Changing a nanobody's contacts with a GFA family protein from Sneathiella, one variant at a time

Target, GFA family protein from Sneathiella (possibly one domain of it): MSLSGSCHCGTVKFHLEALPNWLTACNCSICRRLGALWIHSEYQQITLECQPSDTLGYSFGPRNRAFHSCILCGCTTHWEGLTEETETRIAVNGLLLPSAVIEPLKIRRFDGAETCQYLDEA
Starting binder, a nanobody: DVQLVESGGGLVQPGGSLRLSCAASGDTSGIHRMGWYRQAPGKQRELVATIDYSGIIYYADSVKGRFTISRDNAKNTVYLQMNSLRPEDTAVYYCNARTWRTRNGKPRYWGQGTLVTVSS

The two are predicted to dock like this:
């Protein structure tokens, strides 16, 4: 089954090969302001459909990640890793999937602000 | 397909400078991020620097302050200005391009490499 999400205006689309086991709500400074529910993945497992000019990229601090939003409608679409250790990593905003697809998914809270651990495990 | 051709490698004394260029040709419309990796003999390929379409730049700690990456989007060309070169910078330097339009294509493309040798 192909799982497809898009920003509100349709300019930025993504396609997943499989439904994720959970959505991640990160509480770090940028993520809490974005309000995204992340699906963490790798470039080889996700297809993005957009042009480079279709997004506004943002990076800050140590510049470990670049966060992208649609240039037209402003929806947060994804982030990508920039360091050698993370360069294959991508996370897409699961809220861009149809609501019927994401509503039954577990939301796990991740403490990105302090401990870098999920709050429902040790 | 995308083809990447590097140029600008060579032999240089420690403390010297070189400028590498990498031109992309073919189906270049989806190239989001371009950059440079290097591989010294007997070592794994390592990331040196990248720059995306919007100008977001990343540098490896080992080159920060000495290397400058830049990009000409109109020419689909990326440059690496390498200053204050050290013997440990000796490696084959590979251009890399990353695309977001991966449905029917490759997510990454590599050049053939250009040799940089820093020695007396």
């Amino acid at each position: 089954m192909s799982l497809s999400g898009s920003c509100h205006c349709g300019t930025v689309k993504f396609h997943l090969e499989a439904l994720p086991n959970w959505l991640t709500a990160c509480n770090c400074s940028i993520c809490r302001r974005l309000g995204a529910l992340w699906i963490h993945s790798e470039y080889q497992q996700i297809t993005l459909e957009c042009q480079p000019s279709d997004t506004l990229g943002y990076s800050f601090g140590p510049r470990n990640r670049a966060f992208h939003s649609c240039i037209l409608c402003g929806c947060t679409t994804h982030w990508e890793g920039l360091t050698e250790e993370t360069e294959t990593r991508i996370a897409v905003n699961g809220l861009l999937l149809p609501s019927a697809v994401i509503e039954p998914l577990k939301i796990r809270r991740f403490d990105g602000a302090e401990t870098c651990q999920y709050l429902d495990e040790a | 397909d995308v083809q990447l051709v590097e140029s600008g490698g060579g032999l240089v004394q420690p403390g010297g400078s070189l400028r590498l260029s990498c031109a992309a040709s073919g189906d270049t419309s989806g190239i989001h991020r371009m950059g440079w990796y290097r591989q010294a003999p007997g070592k794994q390929r390592e990331l040196v620097a990248t720059i995306d379409y919007s100008g977001i730049i990343y540098y490896a700690d080992s080159v920060k302050g000495r290397f400058t990456i830049s990009r000409d989007n109109a020419k689909n060309t990326v440059y690496l200005q390498m200053n204050s070169l050290r013997p440990e910078d000796t490696a084959v330097y590979y251009c890399n391009a990353r695309t977001w339009r991966t449905r029917n294509g490759k997510p990454r493309y590599w050049g053939q490499g250009t040799l940089v040798t820093v020695s007396s």

Every structure and every effect described here is computed, by comparing how a structure prediction model rates each interface, and none has been measured. Residues are counted sequentially along each chain, not by an antibody numbering scheme.

1. The first replacement is S54D, in CDR2 of the binder. With S54D in place, binding to the target is predicted to be stronger than for the parent sequence, which here is the starting binder. The binder's S54 only grazes the target's T55. D54 reaches further, and its side chain hydrogen-bonds to the backbone of the target's G57. A likely reason is that the longer, charged side chain can make a polar contact that serine was not making. Elsewhere, I56 gains contact with L82, while the salt bridge from the binder's R98 to the target's E87 is lost. S54D is carried forward.

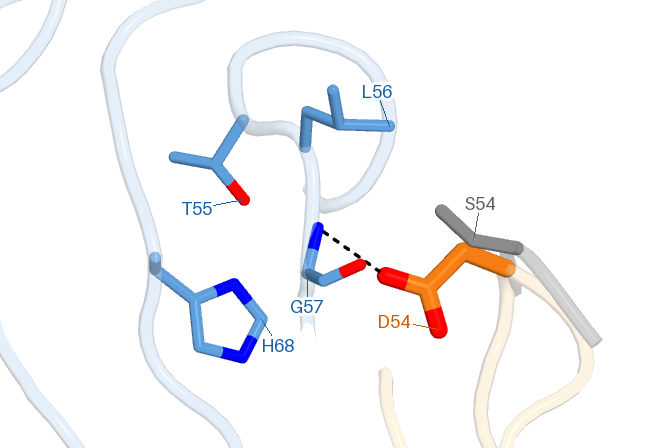
Close-up of S54D in the binder, with the old side chain in gray, the new one in orange, and target residues T55, L56, G57 and H68 in blue. Each close-up shows one of several predicted models, with close polar atoms joined by dashes; the text follows the consensus of the predictions, so the two can differ.

2. Two replacements come together in CDR2: Y53V and Y58I. In this variant, recognition of the target is predicted to be far poorer. In the parent sequence, Y53 rests against P52 and S53 of the target, and Y58 covers L82 and T83. With both changed, the model offers no placement of V53 or I58 that can be trusted, so their new contacts cannot be read. Both replacements keep a nonpolar side chain but give up an aromatic ring, and that shared loss may be what hurts. Since they were made together, the blame cannot be divided between them. The parent sequence stays as it was, with S54D.

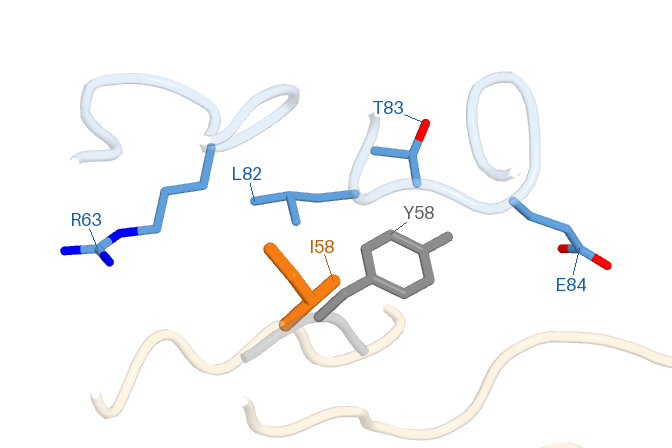
Close-up of Y58I in the binder, with target residues R63, L82, T83 and E84.

3. The next replacement is G30R, in CDR1. G30R in the binder — predicted to strengthen binding to the target. G30 has no side chain to offer and only brushes Q51 and P52. R30 extends far enough for its side chain to hydrogen-bond to the backbone of the target's C50. The salt bridge between the binder's R98 and the target's E87 also returns. The gain probably comes from placing a long, polar side chain where there was none, though the returning salt bridge may contribute. G30R joins S54D in the parent sequence.

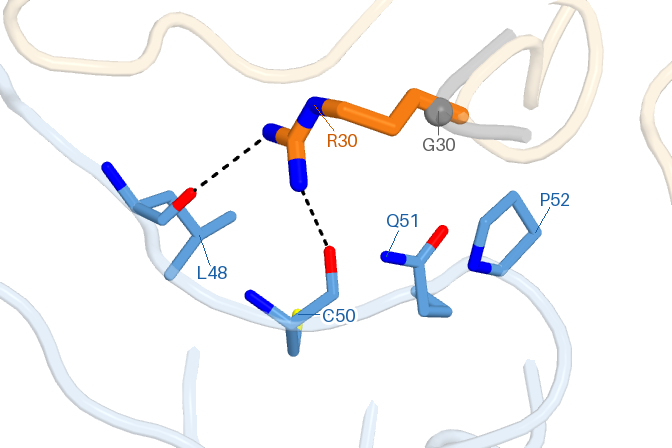
Close-up of G30R in the binder, with target residues L48, C50, Q51 and P52.

4. Here the replacement is I56F, in CDR2. Carrying I56F, the binder is expected to attach to the target far less firmly. I56 lies among G57, Y58, S59 and L82 of the target. F56 touches none of these and sits against R63 instead, in a predicted complex where the binder is placed differently. Both side chains are nonpolar, so size is the more likely problem: the bulkier ring may not fit where isoleucine does. I56 is kept.

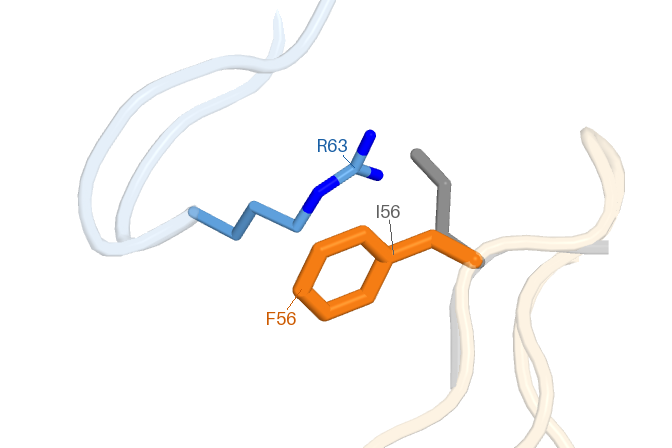
Close-up of I56F, with the old binder laid onto the new pose and target residue R63 drawn.

5. The replacement is D52H, also in CDR2. D52H, applied to this binder, is predicted to yield a much looser binder of the target. D52 itself does little in the parent sequence, merely skimming A66 and L82. H52 has no dependable predicted position, so there are no new contacts to compare. The contacts do not explain why changing such a lightly engaged residue should cost so much. D52 stays for now.

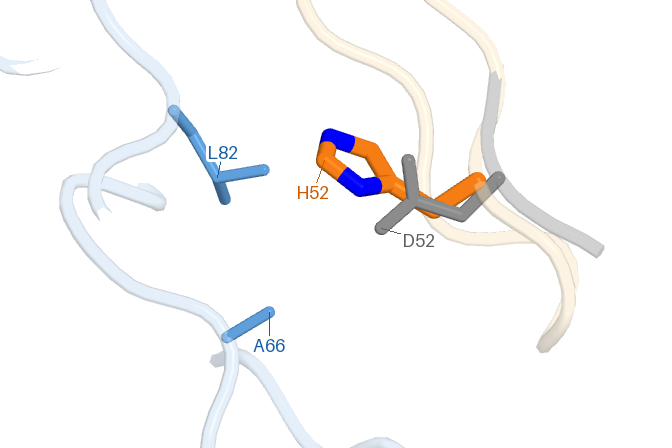
Close-up of D52H, with the variant laid onto the earlier design's pose and target residues A66 and L82 drawn.

6. Position 56 is changed again, this time by I56S. What I56S does, basically, is reduce predicted binding, and by a large margin. The parent residue, I56, contacts G57, Y58, S59 and L82. For S56 the model gives no reliable placement. Serine is smaller and more polar than isoleucine, so it probably has too little nonpolar surface to replace those contacts. The parent sequence again keeps I56.

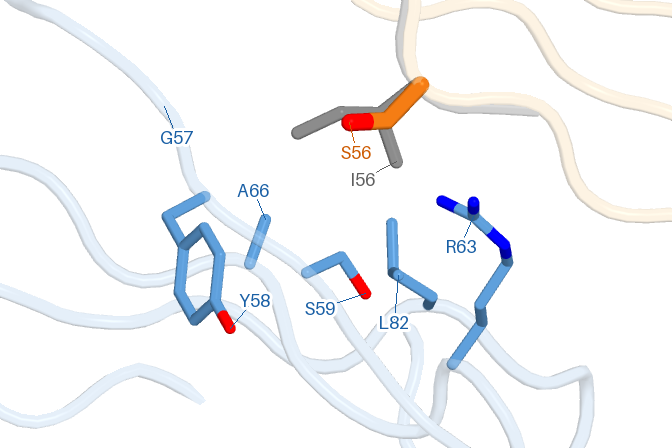
Close-up of I56S, with the variant laid onto the earlier design's pose and target residues G57, Y58, S59, R63, A66 and L82 drawn.

7. The replacement moves to CDR3: R108K. With R108K in place, binding to the target is predicted to be far weaker than for the parent sequence. R108 hydrogen-bonds to the target's Y43 and forms a salt bridge with E87. K108 keeps the salt bridge, as its positive charge would suggest, but not the bond to Y43. Further away, R30 loses its hydrogen bond to the C50 backbone and Y58 loses its contact with L82. These losses accompany the result, but the contacts do not settle which of them, if any, causes it. R108 is retained.

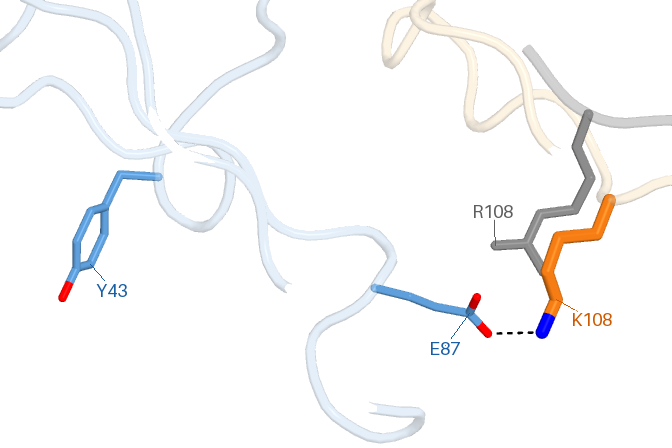
Close-up of R108K in the binder, with target residues Y43 and E87.

8. Two CDR2 replacements are combined: D52H and I56F. In this variant, recognition of the target is predicted to be far poorer. In the parent sequence, D52 makes only slight contact with A66 and L82, while I56 lies against G57, Y58, S59 and L82. Neither H52 nor F56 has a trustworthy position in the prediction. Each replacement had already cost a great deal when made alone, and the pair gives no sign that one makes up for the other. The parent sequence is unchanged.

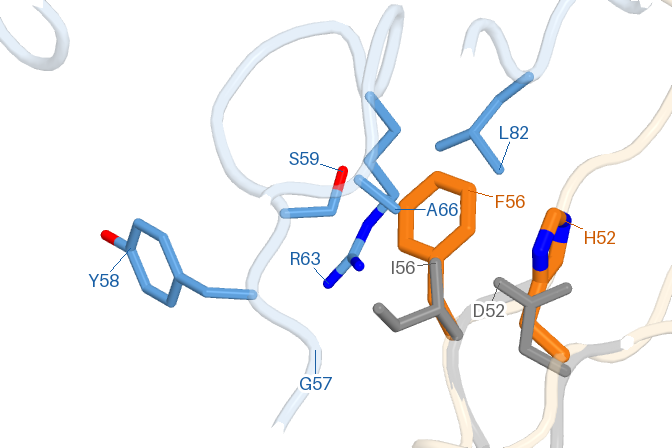
Close-up of D52H and I56F, with the variant laid onto the earlier design's pose and target residues G57, Y58, S59, R63, A66 and L82 drawn.

9. The replacement is W100E, in CDR3. W100E in the binder — predicted to weaken binding to the target severely. W100 is heavily engaged: it lies against L48, C50, P52, H68, H78 and E80 of the target, and also hydrogen-bonds to E80. No position for E100 can be relied on. Glutamate lacks the large aromatic surface of tryptophan, and it would bring a negative charge towards the target's own E80, so both features probably count against it. W100 stays.

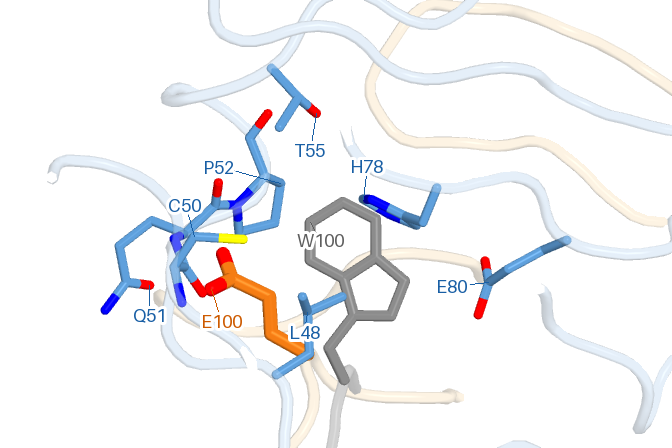
Close-up of W100E, with the variant laid onto the earlier design's pose and target residues L48, C50, Q51, P52, T55, H78 and E80 drawn.

10. The same tryptophan is now replaced by serine: W100S. Carrying W100S, the binder is expected to attach to the target far less firmly. W100's broad set of contacts, including the hydrogen bond to E80, shrinks to a light touch on L48 and C50. Other binder residues lose contacts too: Y58 with L82, R98 with E87, and R101 with T47. Serine is probably just too small to fill the space that tryptophan occupied. W100 is kept once more.

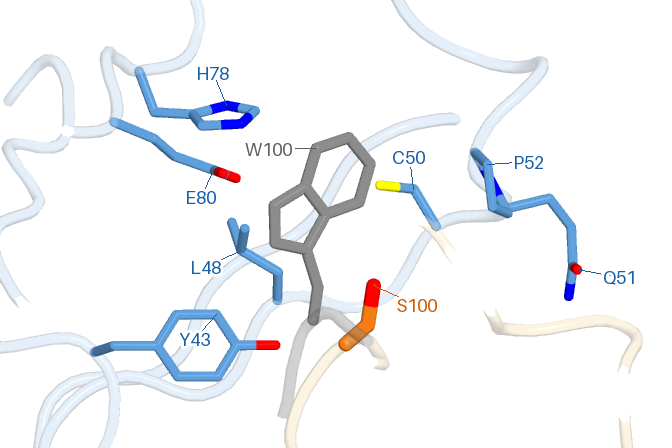
Close-up of W100S in the binder, with target residues Y43, L48, C50, Q51, P52, H78 and E80.

11. The replacement is Y58N, in CDR2. Y58N, applied to this binder, is predicted to yield a much looser binder of the target. Y58 lies against L82 and T83. N58 gives up that packing, though its side chain gains a hydrogen bond to the backbone of L82. Meanwhile D52 comes close to E80, a residue of like charge, and both R30 and R98 lose polar contacts with the target. One new hydrogen bond seems not to make up for the lost aromatic surface. Y58 remains.

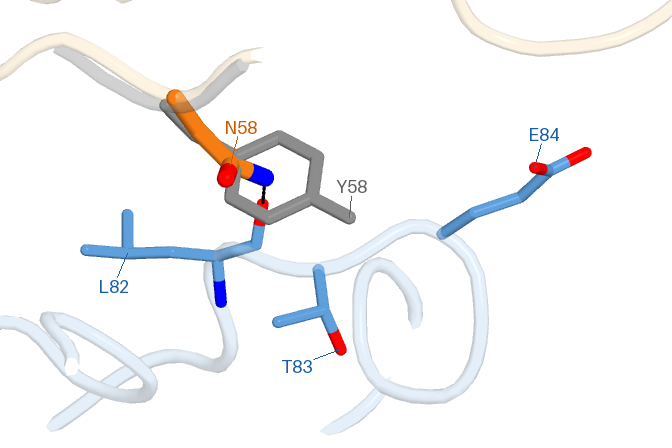
Close-up of Y58N in the binder, with target residues L82, T83 and E84.

12. Two CDR2 replacements arrive together: D52L and I57W. What they do, basically, is boost predicted binding. D52 only skims A66 and L82, whereas L52 lies firmly against E80 and L82. I57 barely meets R63, whereas W57 covers it and also makes a hydrogen bond to it through its own backbone. Around them, I56 gains A66 but loses S59 and L82, and Y58 gains R63. The plausible reason is added nonpolar and aromatic surface, along with the removal of a negative charge near E80. How much each replacement contributes is unknown. Both are carried forward.

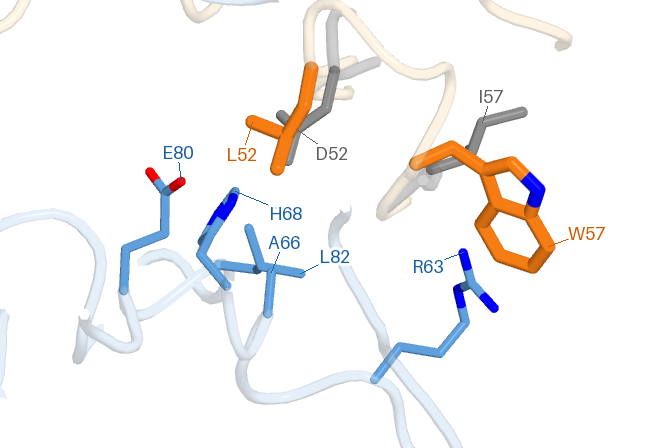
Close-up of D52L and I57W in the binder, with target residues R63, A66, H68, E80 and L82.

13. Position 100 in CDR3 is revisited with W100Y. With W100Y in place, binding to the target is predicted to be stronger than for the parent sequence. W100 now lies against Y43, L48, H78, E80 and I90. Y100 touches fewer residues, L48, C50 and H78, but adds a hydrogen bond to H78. R108 also regains its hydrogen bond to Y43, while the backbones of T99 and P107 lose theirs to the same residue. Tyrosine remains aromatic yet carries a polar group, which may suit a site that offers both nonpolar and polar partners. W100Y enters the parent sequence.

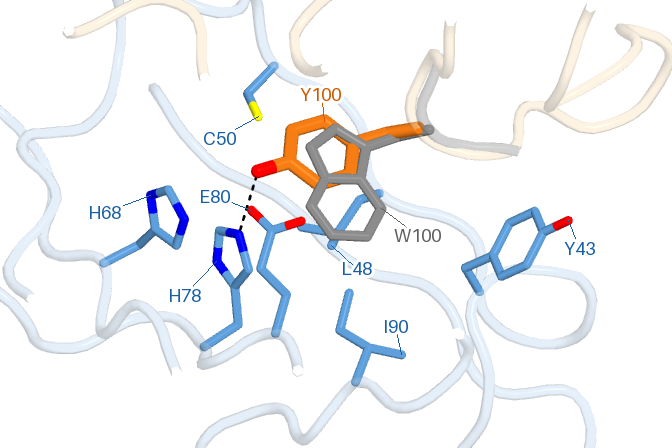
Close-up of W100Y in the binder, with target residues Y43, L48, C50, H68, H78, E80 and I90.

14. The replacement is R98L, in CDR3. In the R98L variant, recognition of the target is predicted to be poorer. R98 lies against Y43, and its side chain hydrogen-bonds to the backbone of E87. L98 still lies against Y43 but loses the hydrogen bond, as expected for a side chain with no polar group. That loss is a likely part of the cost. P107 and R108 also lose contacts with Y43. R98 is retained.

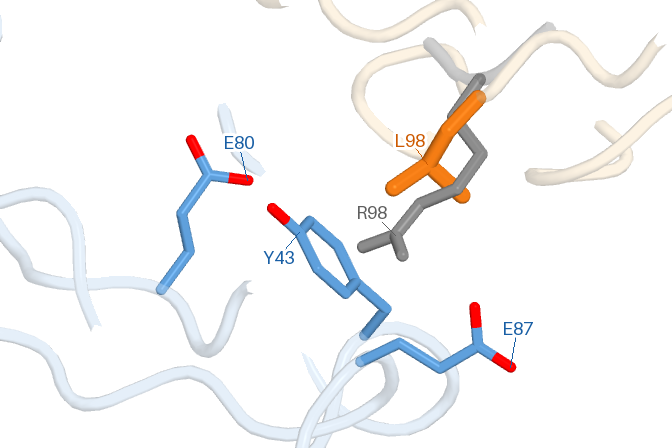
Close-up of R98L in the binder, with target residues Y43, E80 and E87.

15. Position 108 is changed again, by R108M. R108M in the binder — predicted to leave binding to the target about as it is. R108 hydrogen-bonds to Y43, lies against it and forms a salt bridge with E87. M108 holds no lasting contact with the target. In exchange, the backbone of T99 bonds to Y43 and Y100 hydrogen-bonds to E80, which may offset the loss. With no clear gain, the parent sequence keeps R108.

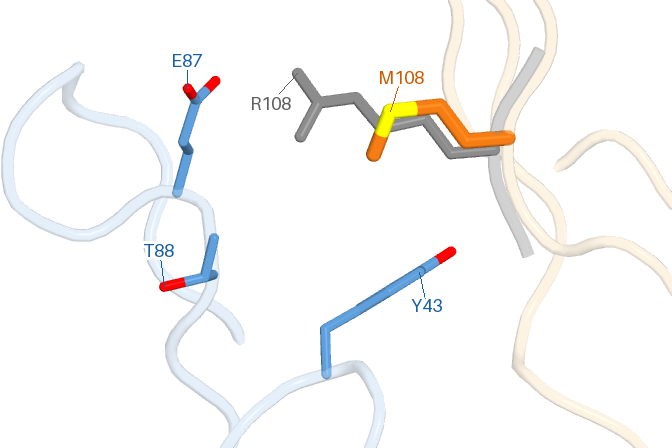
Close-up of R108M in the binder, with target residues Y43, E87 and T88.

16. Two neighbours in CDR2 change together: L52R and Y53E. Carrying both, the binder is expected to attach to the target far less firmly. L52 lies against E80 and L82, and Y53 against P52 and S53. Neither R52 nor E53 has a position that inspires confidence. Two side chains with nonpolar surface give way to two charged ones, which probably suit these contacts less well. The pair does not show which replacement matters more. L52 and Y53 both stay.

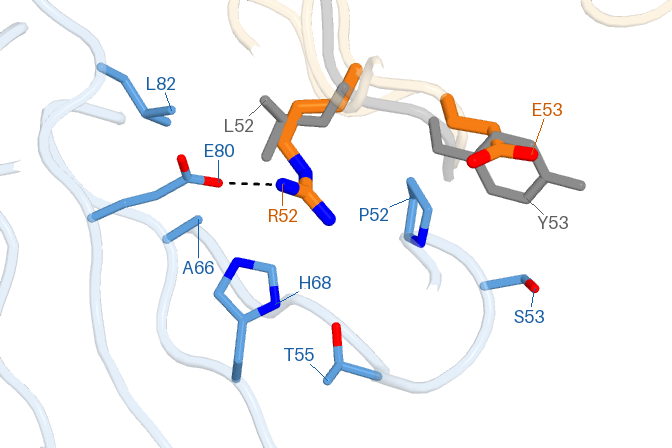
Close-up of L52R and Y53E in the binder, with target residues P52, S53, T55, A66, H68, E80 and L82.

17. Position 98 is tried again with R98P. R98P, applied to this binder, is predicted to yield a much looser binder of the target. R98's contact with Y43 and its hydrogen bond to the E87 backbone both vanish, and P98 makes no stable contact of its own. Nearby, Y100 moves onto Y43 but loses C50 and its hydrogen bond to H78, and Y37 loses its packing against E87. Proline's short, nonpolar side chain cannot do arginine's polar work, which probably explains part of the drop. R98 stays.

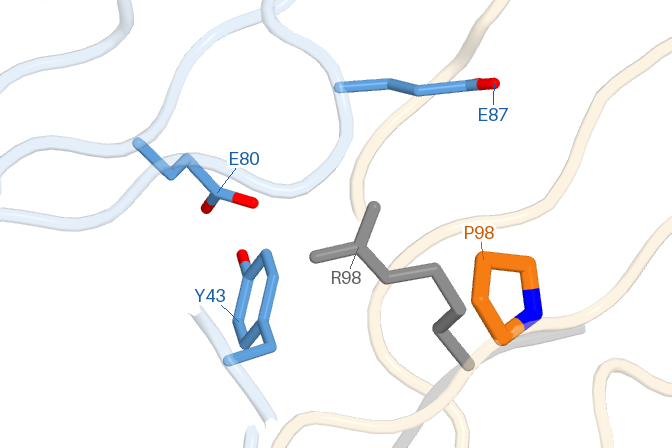
Close-up of R98P in the binder, with target residues Y43, E80 and E87.

18. The replacement is R33G, in CDR1. What R33G does, basically, is reduce predicted binding, and by a large margin. R33 forms a salt bridge with E80, and its side chain hydrogen-bonds to the backbone of G81. G33 has no side chain with which to do either. R98 takes over both contacts, but leaves Y43 and the E87 backbone to do so, and L52 loses its contact with E80. The likely lesson is that one arginine cannot cover two posts. R33 is kept.

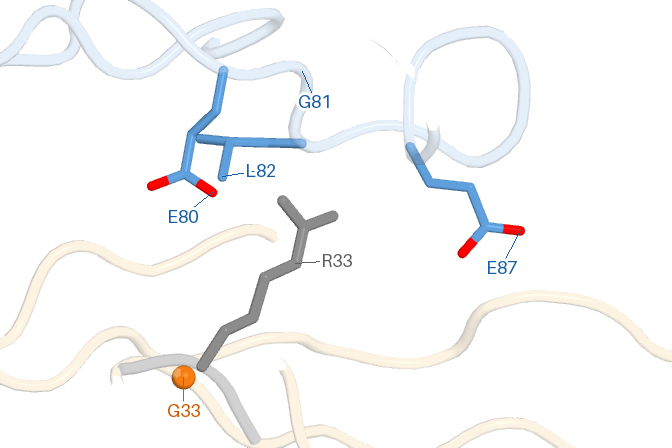
Close-up of R33G in the binder, with target residues E80, G81, L82 and E87.

The best design overall is therefore the one reached with W100Y. It carries G30R, D52L, S54D, I57W and W100Y, and is predicted to bind far more strongly than the starting binder.

Final binder: DVQLVESGGGLVQPGGSLRLSCAASGDTSRIHRMGWYRQAPGKQRELVATILYDGIWYYADSVKGRFTISRDNAKNTVYLQMNSLRPEDTAVYYCNARTYRTRNGKPRYWGQGTLVTVSS

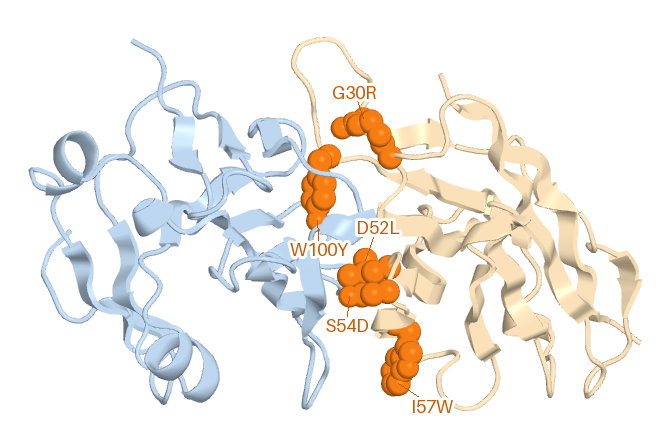
The whole final complex, with the target in pale blue, the binder in pale orange, and the side chains that differ from the start as orange spheres.

What this target wants from a binder, as far as the predictions go, is a nonpolar and aromatic CDR2 flanked by well-placed polar and positive side chains. In CDR2, they favor isoleucine at 56, against G57, Y58 and A66; a larger phenylalanine and a smaller serine both fare far worse. They favor tyrosine at 58, over R63, L82 and T83, since asparagine is much poorer there. Tyrosine at 53 also looks worth keeping, although it was only ever changed alongside a neighbour. Leucine at 52 and tryptophan at 57 do well as a pair, with their separate shares unknown. Histidine at 52 is best avoided, and arginine there failed in company with Y53E. Aspartate at 54 is favored for its bond to the G57 backbone.

In CDR3, position 100 calls for an aromatic side chain near L48, C50 and H78. Tyrosine is preferred to tryptophan, while serine and glutamate are costly. Arginine at 98 is favored for reaching the E87 backbone, with leucine worse and proline much worse. Position 108 is less clear: lysine is far worse than arginine, yet methionine is about equal in a later parent sequence, so its salt bridge with E87 does not look essential.

In CDR1, the target's acidic E80 is best met by arginine at 33, and arginine at 30 helps by reaching the C50 backbone. Other contacts in the final model, such as those of H32 with E80 and R101 with E17, were never tested by replacement, so their importance remains open.